# Mutating a minibinder against a putative phage metallopeptidase domain-containing protein

The target is a putative phage metallopeptidase domain-containing protein from Nitrososphaerota.

Target sequence: MDWGFAMARYVRDRSLEEYVKEIGSRAGLVYLDYTRIKCVRSYETRSRSVAARVHSGSRALWTGLGLRPCYVIEFVSEVFDRLSGEDKVEVILHELLHIPRSMGGGLIRHGSLDFRGEVEKLSRRLKGL

Starting binder: NSEEEFRELLKGVTNEEGARRFKEEFLRRVNEYLERVRERVEERAGRLSSEELEEELETIEKDRFFLEILIKQLDPEELKEQGSEYLAAILQ

Predicted starting complex, target first:
């Protein structure tokens, strides 16, 4: 997944970070180290086809620098803000499912997991709480 | 020397100005590292297809952009808590 175009603005949103942690933990994604997941809002991106994107550096980057991998979830403000609360939760769960248990800097690709089915399962779990 | 300079920058991460200075130095050193990675890719470019070479060079630029976004978003408190990890990375 690619970042938005270079002219886009990116602003950290700590309230989203807390919300993502709350949603993920309540849905059972407790294996994630949320201190290694940052949330930014993007504005004026060229691509408006998605509400969010998850990013990390390459495995070579993390290994070469000797850093524990970190993840950034980019929320495309013009799309995400128009979503219902329920749709926002589903977007958040979808992006978190891209992050493997190892948190090794890679992403789980759409073809290797039934994202829609997993999001529906996790969403039902949240409603049963 | 470089280690001592970086440790002094880390000690100064108590406010926004100190944090900015630390981030600038971190990014400068990351850019130096990524330039060395680029040089190694170019040394073996003759053994890569055009697509493989373009992909490897693009990965370097994506990594640079990702780190720029990440580090710019950290506030002084986070840098103070995470600074020793970043320091270790730079000193390797």
């Amino acid at each position: 997944m690619d970042w938005g175009f270079a002219m886009a603005r990116y602003v950290r949103d700590r309230s989203l970070e807390e919300y993502v942690k709350e949603i993920g933990s309540r849905a059972g994604l407790v294996y994630l180290d949320y201190t290694r997941i940052k949330c930014v809002r993007s504005y004026e991106t060229r691509s408006r086809s998605v509400a969010a994107r998850v990013h990390s550096g390459s495995r070579a980057l993390w290994t070469g620098l000797g850093l524990r991998p970190c993840y950034v979830i980019e929320f495309v403000s013009e799309v995400f803000d128009r979503l219902s609360g329920e749709d926002k939760v589903e977007v958040i769960l979808h992006e978190l499912l891209h992050i493997p248990r190892s948190m090794g800097g890679g992403l789980i690709r759409h073809g290797s997991l039934d994202f829609r089915g997993e999001v529906e399962k996790l969403s039902r779990r949240l409603k049963g709480l | 020397n470089s280690e001592e300079e970086f440790r002094e920058l880390l000690k100064g991460v108590t406010n926004e100005e100190g944090a900015r200075r630390f981030k600038e130095e971190f990014l400068r050193r990351v850019n130096e590292y990524l330039e060395r990675v680029r040089e190694r890719v170019e040394e073996r470019a003759g053994r890569l297809s055009s697509e493989e070479l373009e992909e490897e060079l693009e990965t370097i630029e994506k990594d640079r952009f990702f780190l720029e976004i990440l580090i710019k978003q950290l506030d002084p408190e986070e840098l103070k808590e995470q600074g020793s990890e970043y320091l270790a990375a730079i000193l390797q």

All structures and changes in binding described here are computed predictions, not measurements.

1. The binder mutations I69L and I90R improve predicted binding. On helix 3, I69 lay against target W3 and Y10, whereas leucine keeps Y10 and reaches V40 and V72. Its shape may suit this hydrophobic strand surface better. Position 90 has no lasting target contact in either form, but its effect cannot be separated. This mutant becomes the working design.

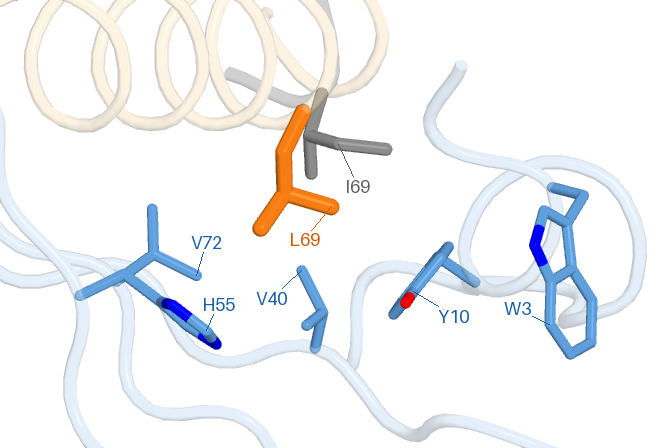
I69L beside target Y10, V40 and V72, with the old side chain gray, the new one orange and target residues blue. Each close-up shows one of several predicted models, with close polar atoms joined by dashes; a bond that most other predictions lack is treated as absent in the text.

2. With L70K and Q73E, the modelled interaction gets much weaker. Q73 formed hydrogen bonds with target R12, including its backbone, while E73 only grazes it and the binder shifts. K70 still meets target C70 but brings charge to a largely nonpolar patch. Either could be responsible. Like any mutant that brings no gain, this one is set aside.

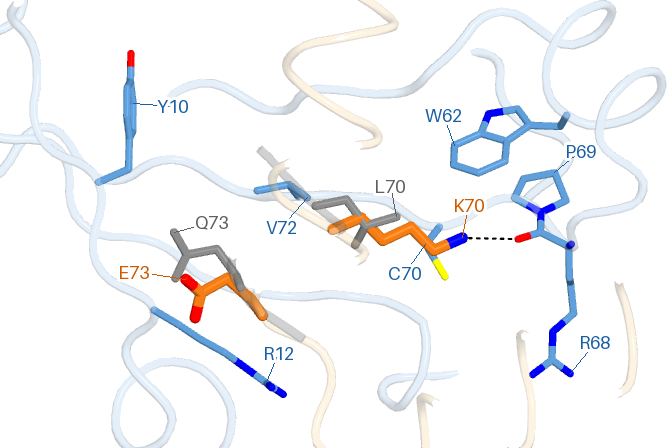
Q73E and L70K with target R12, C70 and V72.

3. L69Y and E85M leave predicted binding essentially unchanged. Tyrosine keeps target Y10 and V40 and trades V72 for W3. On helix 4, M85 gives up the salt bridge and hydrogen bond to target R68 but still lies along it. That charge pair appears dispensable, unless the tyrosine compensates.

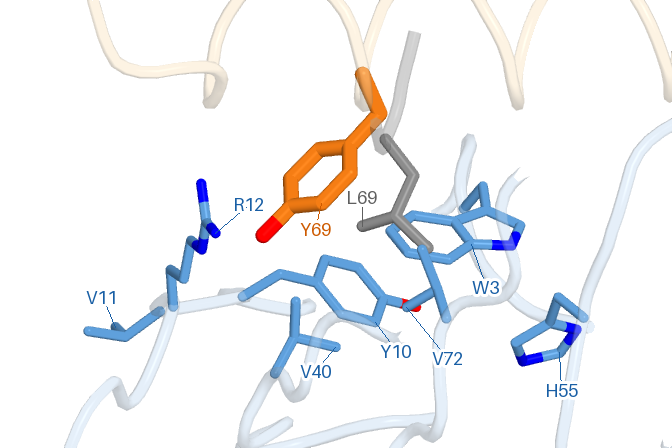
L69Y among target W3, Y10, V40 and V72.

4. Q82N together with E85K reduces predicted binding. Lysine places a positive charge near target R68, where glutamate paired with it, and the shorter N82 loses a faint contact with target L67 and C70. Since neutral methionine was tolerated at 85, repulsion is a plausible cause.

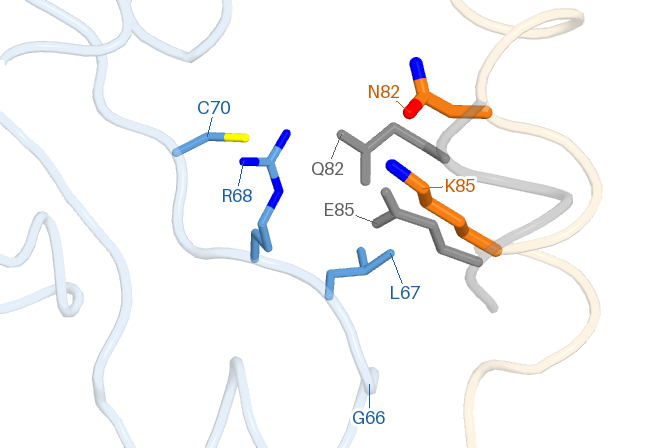
E85K and Q82N near target L67, R68 and C70.

5. The pair Y33E and F66W is predicted to be harmless. On helix 2, E33 preserves the tyrosine's contacts with target G64 and L65 and adds L61. W66 keeps target H55 and V72, leaves the phenylalanine's other partners, including S56, G57 and W62, and gains Y10, E74 and a hydrogen bond to H55. These exchanges may roughly balance.

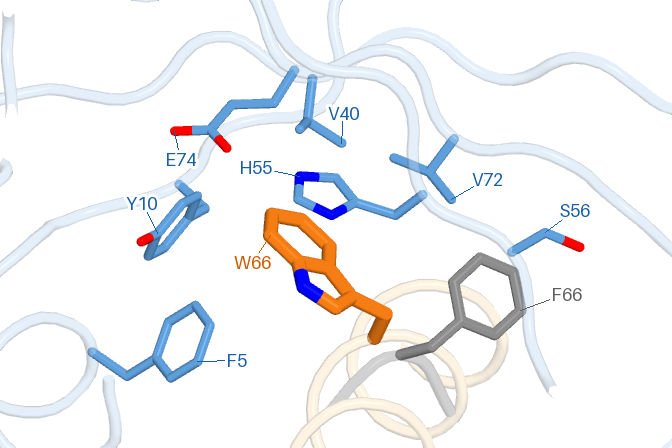
F66W with target Y10, H55, V72 and E74.

6. E61G and D63L sharply reduce predicted binding. D63 formed hydrogen bonds with target S58 and its backbone, which leucine cannot do, although it touches L61 and W62. The binder moves, and its F66 loses target S56, G57 and W62. A polar anchor has probably gone, though glycine, replacing a glutamate that scarcely met the target, may also loosen helix 3.

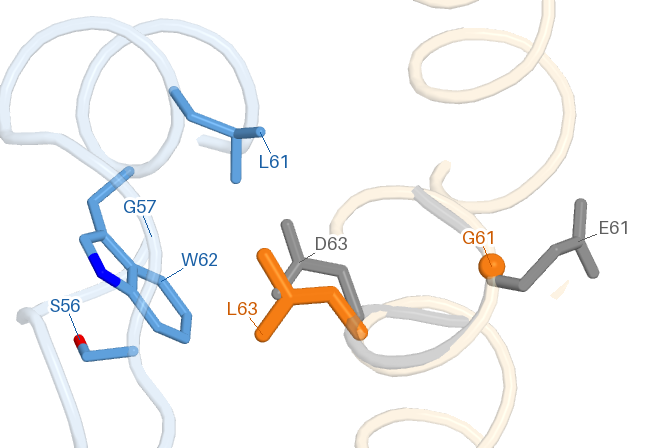
D63L and E61G near target S56, G57, L61 and W62, with the old binder laid onto the new pose.

7. For L34P with E78I, predicted binding is greatly reduced. No reliable binding arrangement emerges, so the new contacts are unknown. Isoleucine cannot reproduce E78's salt bridges to target R12 and K38, and proline may disrupt helix 2, where L34 only brushed target L61.

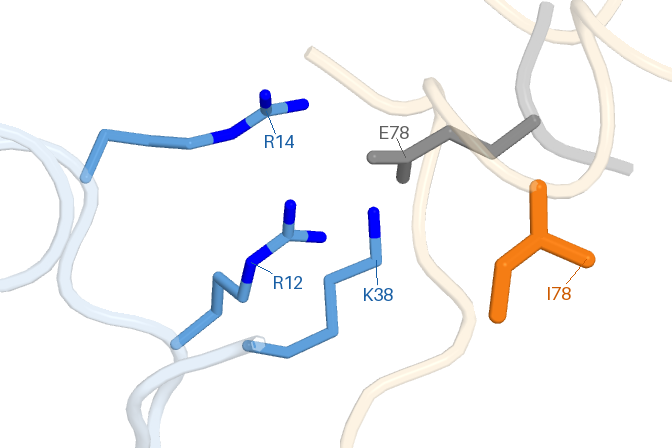
E78I near target R12, R14 and K38, with the mutant laid onto the earlier design's pose.

8. L74F and E78R make the modelled interaction far weaker. F74, in the loop after helix 3, gains contact with target K38, but R78 sets a positive charge beside that lysine in place of two salt bridges. Binder Q73 also loses a backbone hydrogen bond to target R12. Charge reversal seems poorly suited to this basic patch.

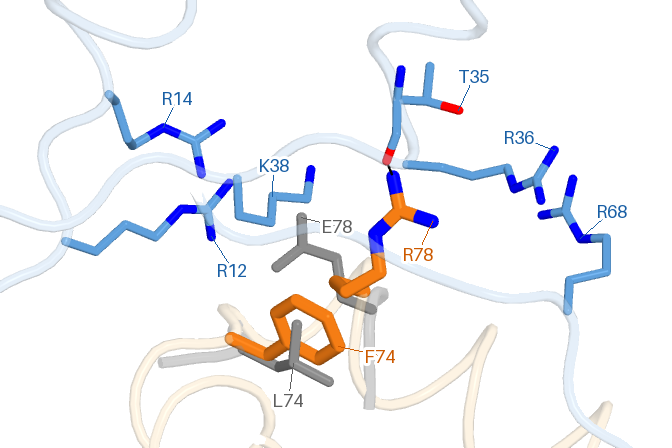
E78R and L74F beside target R12, R14 and K38.

9. Combining L67R with E78D is predicted to be very harmful. Binder L67 rested against target L61 and L65, whereas arginine finds no stable partner, and the binder shifts. The shorter D78 still pairs with target R12 but exchanges K38 for R14. The lost hydrophobic contact, the shortened acid or both could explain the result.

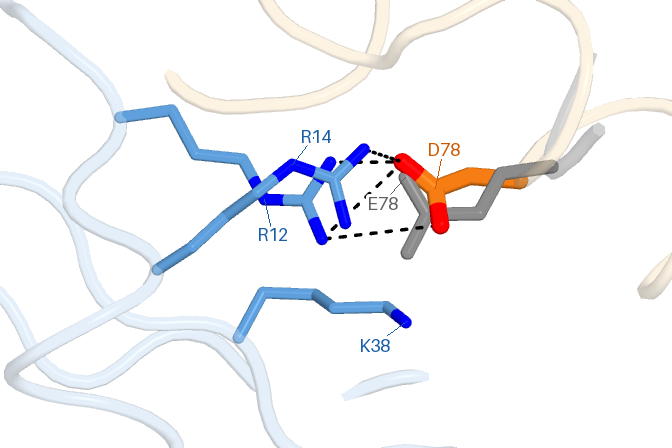
E78D with target R12, R14 and K38.

10. Predicted binding falls steeply with E68Q and E78L. Q68 picks up target F5, where the glutamate had no regular contact. L78 touches target K38 but cannot form salt bridges, and binder Q73 loses several contacts with target R12 and V40. Nonpolar contact seems a poor substitute for charge pairing here.

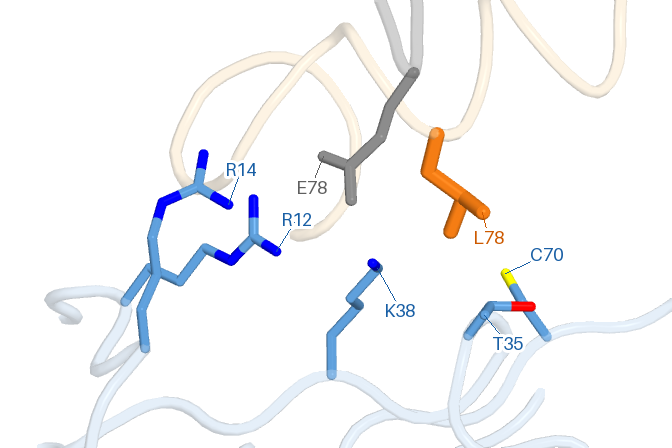
E78L beside target R12, R14 and K38.

11. E78A and Y86F weaken the modelled interaction. Alanine loses the bridges to target R12 and K38, while position 86 skims target L65 and L67 with either ring. Binder D75 gains a salt bridge to R12, which may help explain why this loss is smaller than in the other mutants at 78.

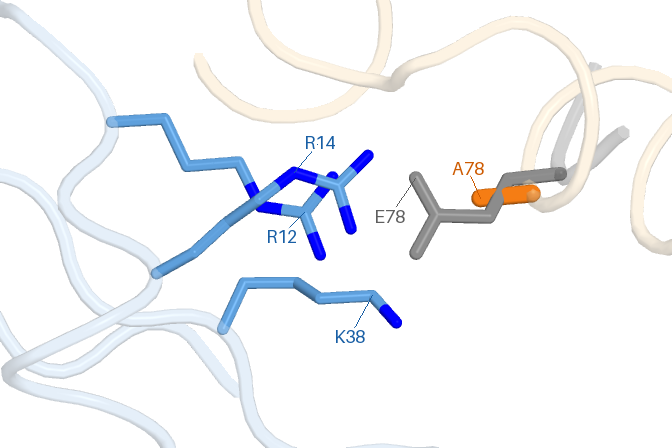
E78A near target R12, R14 and K38.

12. The mutant carrying L67V and E85P has reduced predicted binding. The smaller valine keeps target L61 but no longer reaches L65. Proline abandons target R68 and may distort helix 4, where binder A89 loses target G66. Either mutation could carry the cost.

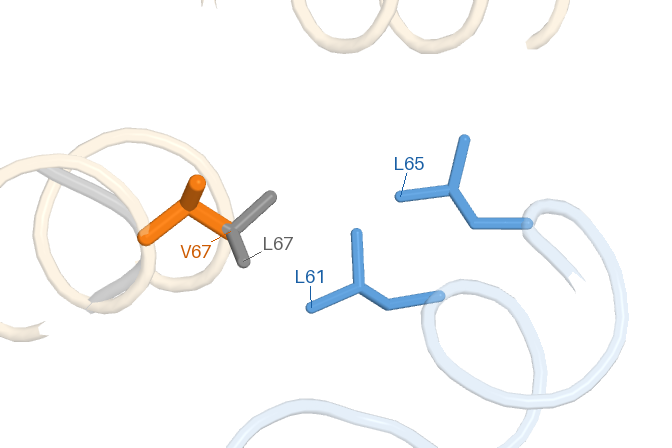
L67V next to target L61 and L65.

13. L34I and L70V are predicted to be harmful. Position 34 still brushes target L61 and position 70 still meets target C70, so their contacts do not explain the result. Elsewhere, binder Q73 loses target V40 and E85 loses some contact with target R68. Both new side chains are β-branched, which helices generally accommodate less well than leucine.

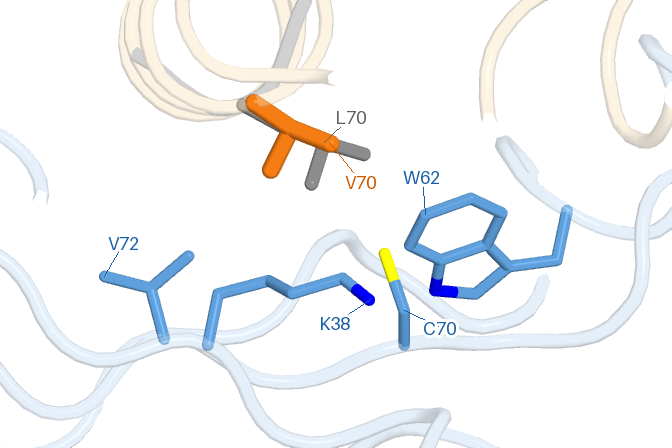
L70V with target W62, C70 and V72.

14. With D63E and L91N, predicted binding stays about the same. Glutamate retains both hydrogen bonds to target S58 and the contact with L61, and adds G57. Position 91 stays clear of the target. Set against D63L, this suggests that accepting hydrogen bonds matters more at 63 than exact length.

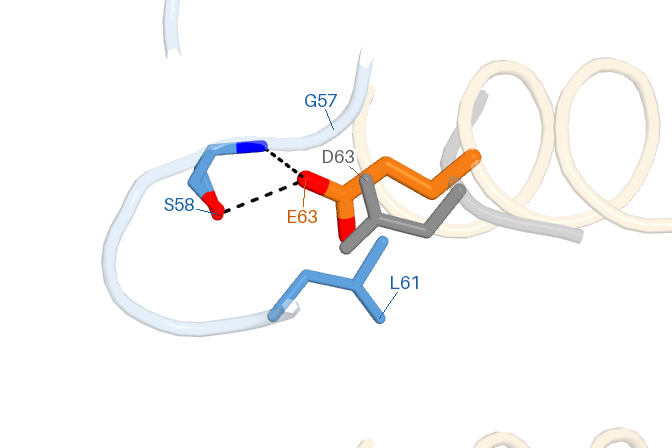
D63E beside target G57, S58 and L61.

15. Y33I with Y86F makes little difference to the modelled interaction. Isoleucine keeps target L65 but loses G64, and F86 remains peripheral. Position 33 therefore seems permissive. The tolerance of Y86F here also points to E78A as the likelier cause of the loss in mutant 11.

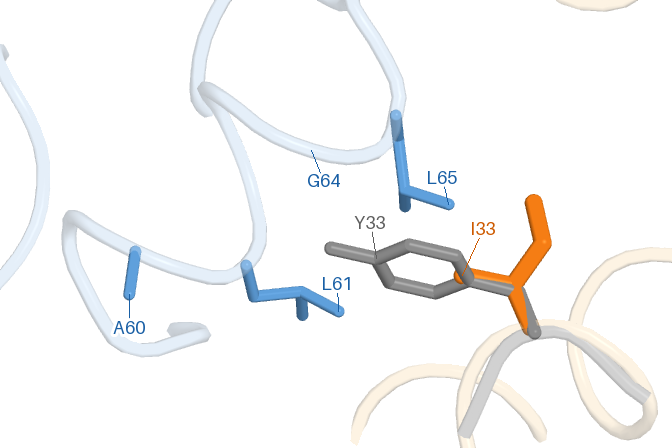
Y33I near target L61, G64 and L65.

16. E68Y and Q82V are predicted to be harmless. Y68, like the glutamate, has no persistent partner. V82 settles against target L67, which glutamine only grazed, but this small hydrophobic addition brings no evident gain.

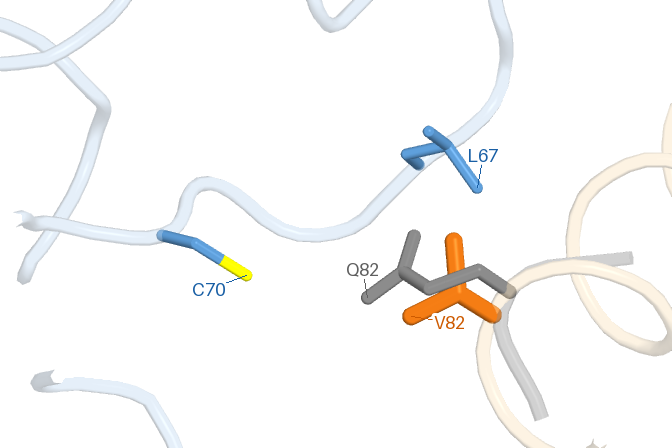
Q82V with target L67 and C70.

17. L34A and F65Y reduce predicted binding. On helix 3, F65 lay against target F5 and Y10, and tyrosine exchanges those contacts for a hydrogen bond to Y10, perhaps a poor trade. Alanine also loses a slight contact with target L61 and may leave the binder's own core less well filled.

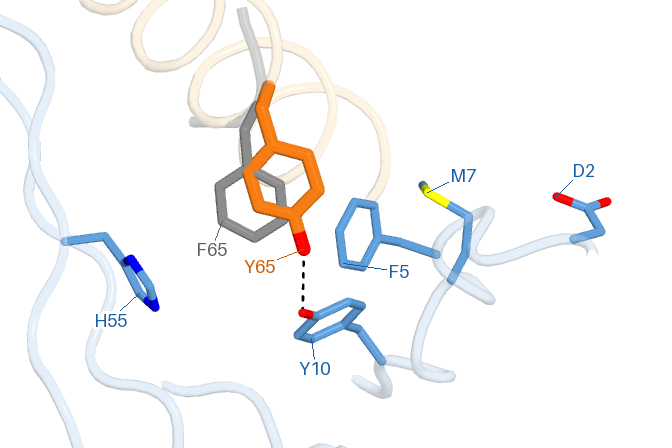
F65Y among target F5, Y10 and H55.

18. The modelled interaction becomes much weaker with D75V and E85D. Valine removes the binder loop's salt bridge to target R14, and the shorter D85 no longer engages target R68, which pairs with binder E3 as the binder repositions. Because the mutant with M85 tolerated losing the R68 bridge, D75V is suspect, though it is not tested alone.

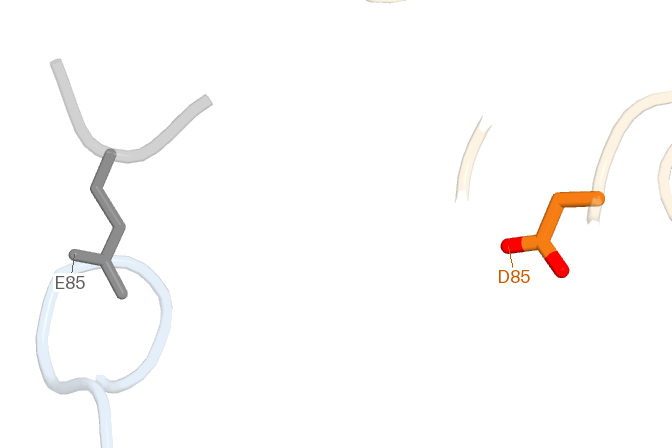
E85D, with the old binder laid onto the new pose and no target residue close enough to draw.

19. F65W and L74Q improve predicted binding. Tryptophan keeps target F5 and exchanges Y10 for H55, while position 74 remains at the fringe of target R12 and K38. Binder Q82 and E85 both gain contact with target L67. The broader ring may fit the aromatic patch better, although a polar glutamine in the loop could also contribute. This mutant becomes the working design.

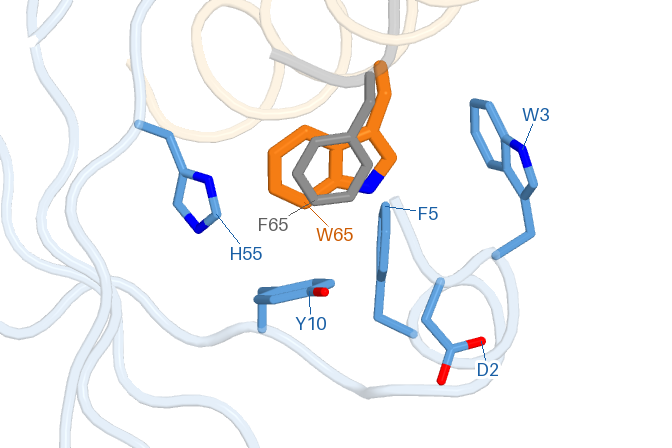
F65W with target F5, Y10 and H55.

The best design overall carries I69L, I90R, F65W and L74Q. Its predicted binding is much stronger than that of the starting binder, and its interface is modelled with confidence.

Final binder: NSEEEFRELLKGVTNEEGARRFKEEFLRRVNEYLERVRERVEERAGRLSSEELEEELETIEKDRWFLELLIKQQDPEELKEQGSEYLAARLQ

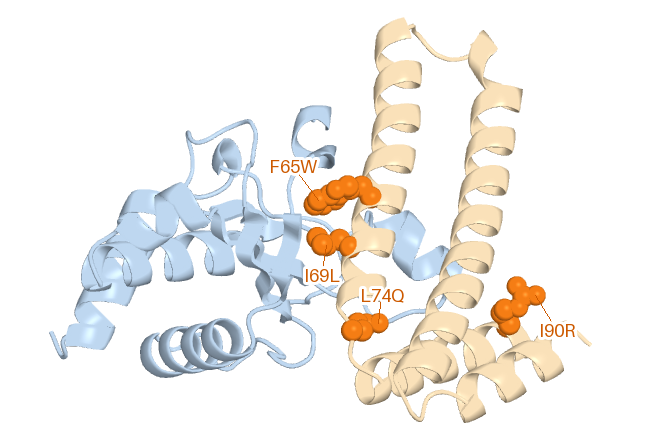
The final complex, with the target pale blue, the binder pale orange and side chains that differ from the start shown as orange spheres.

The predictions favor a hydrophobic face on binder helix 3. It has tryptophan at 65 against target F5 and H55, a large aromatic at 66 near target H55 and V72, and leucines at 67, 69 and 70 against target L61 and L65, Y10 and V72, and C70, respectively. Polar anchors flank this face: aspartate or glutamate at 63 for target S58, and glutamine at 73 for target R12. Binder D75 and especially E78 complement the basic patch of target R12, R14 and K38. Positions 33 and 85 are more tolerant, although 85 seems to need a long side chain that is not positive.

Because the mutations come in pairs, individual preferences remain inferences. On that basis, the predictions argue against replacing E78 or the binder's L34, removing the polar anchors, shrinking or charging the leucines at 67 and 70, placing positive charge opposite the target's basic residues, and putting proline or glycine in the helices.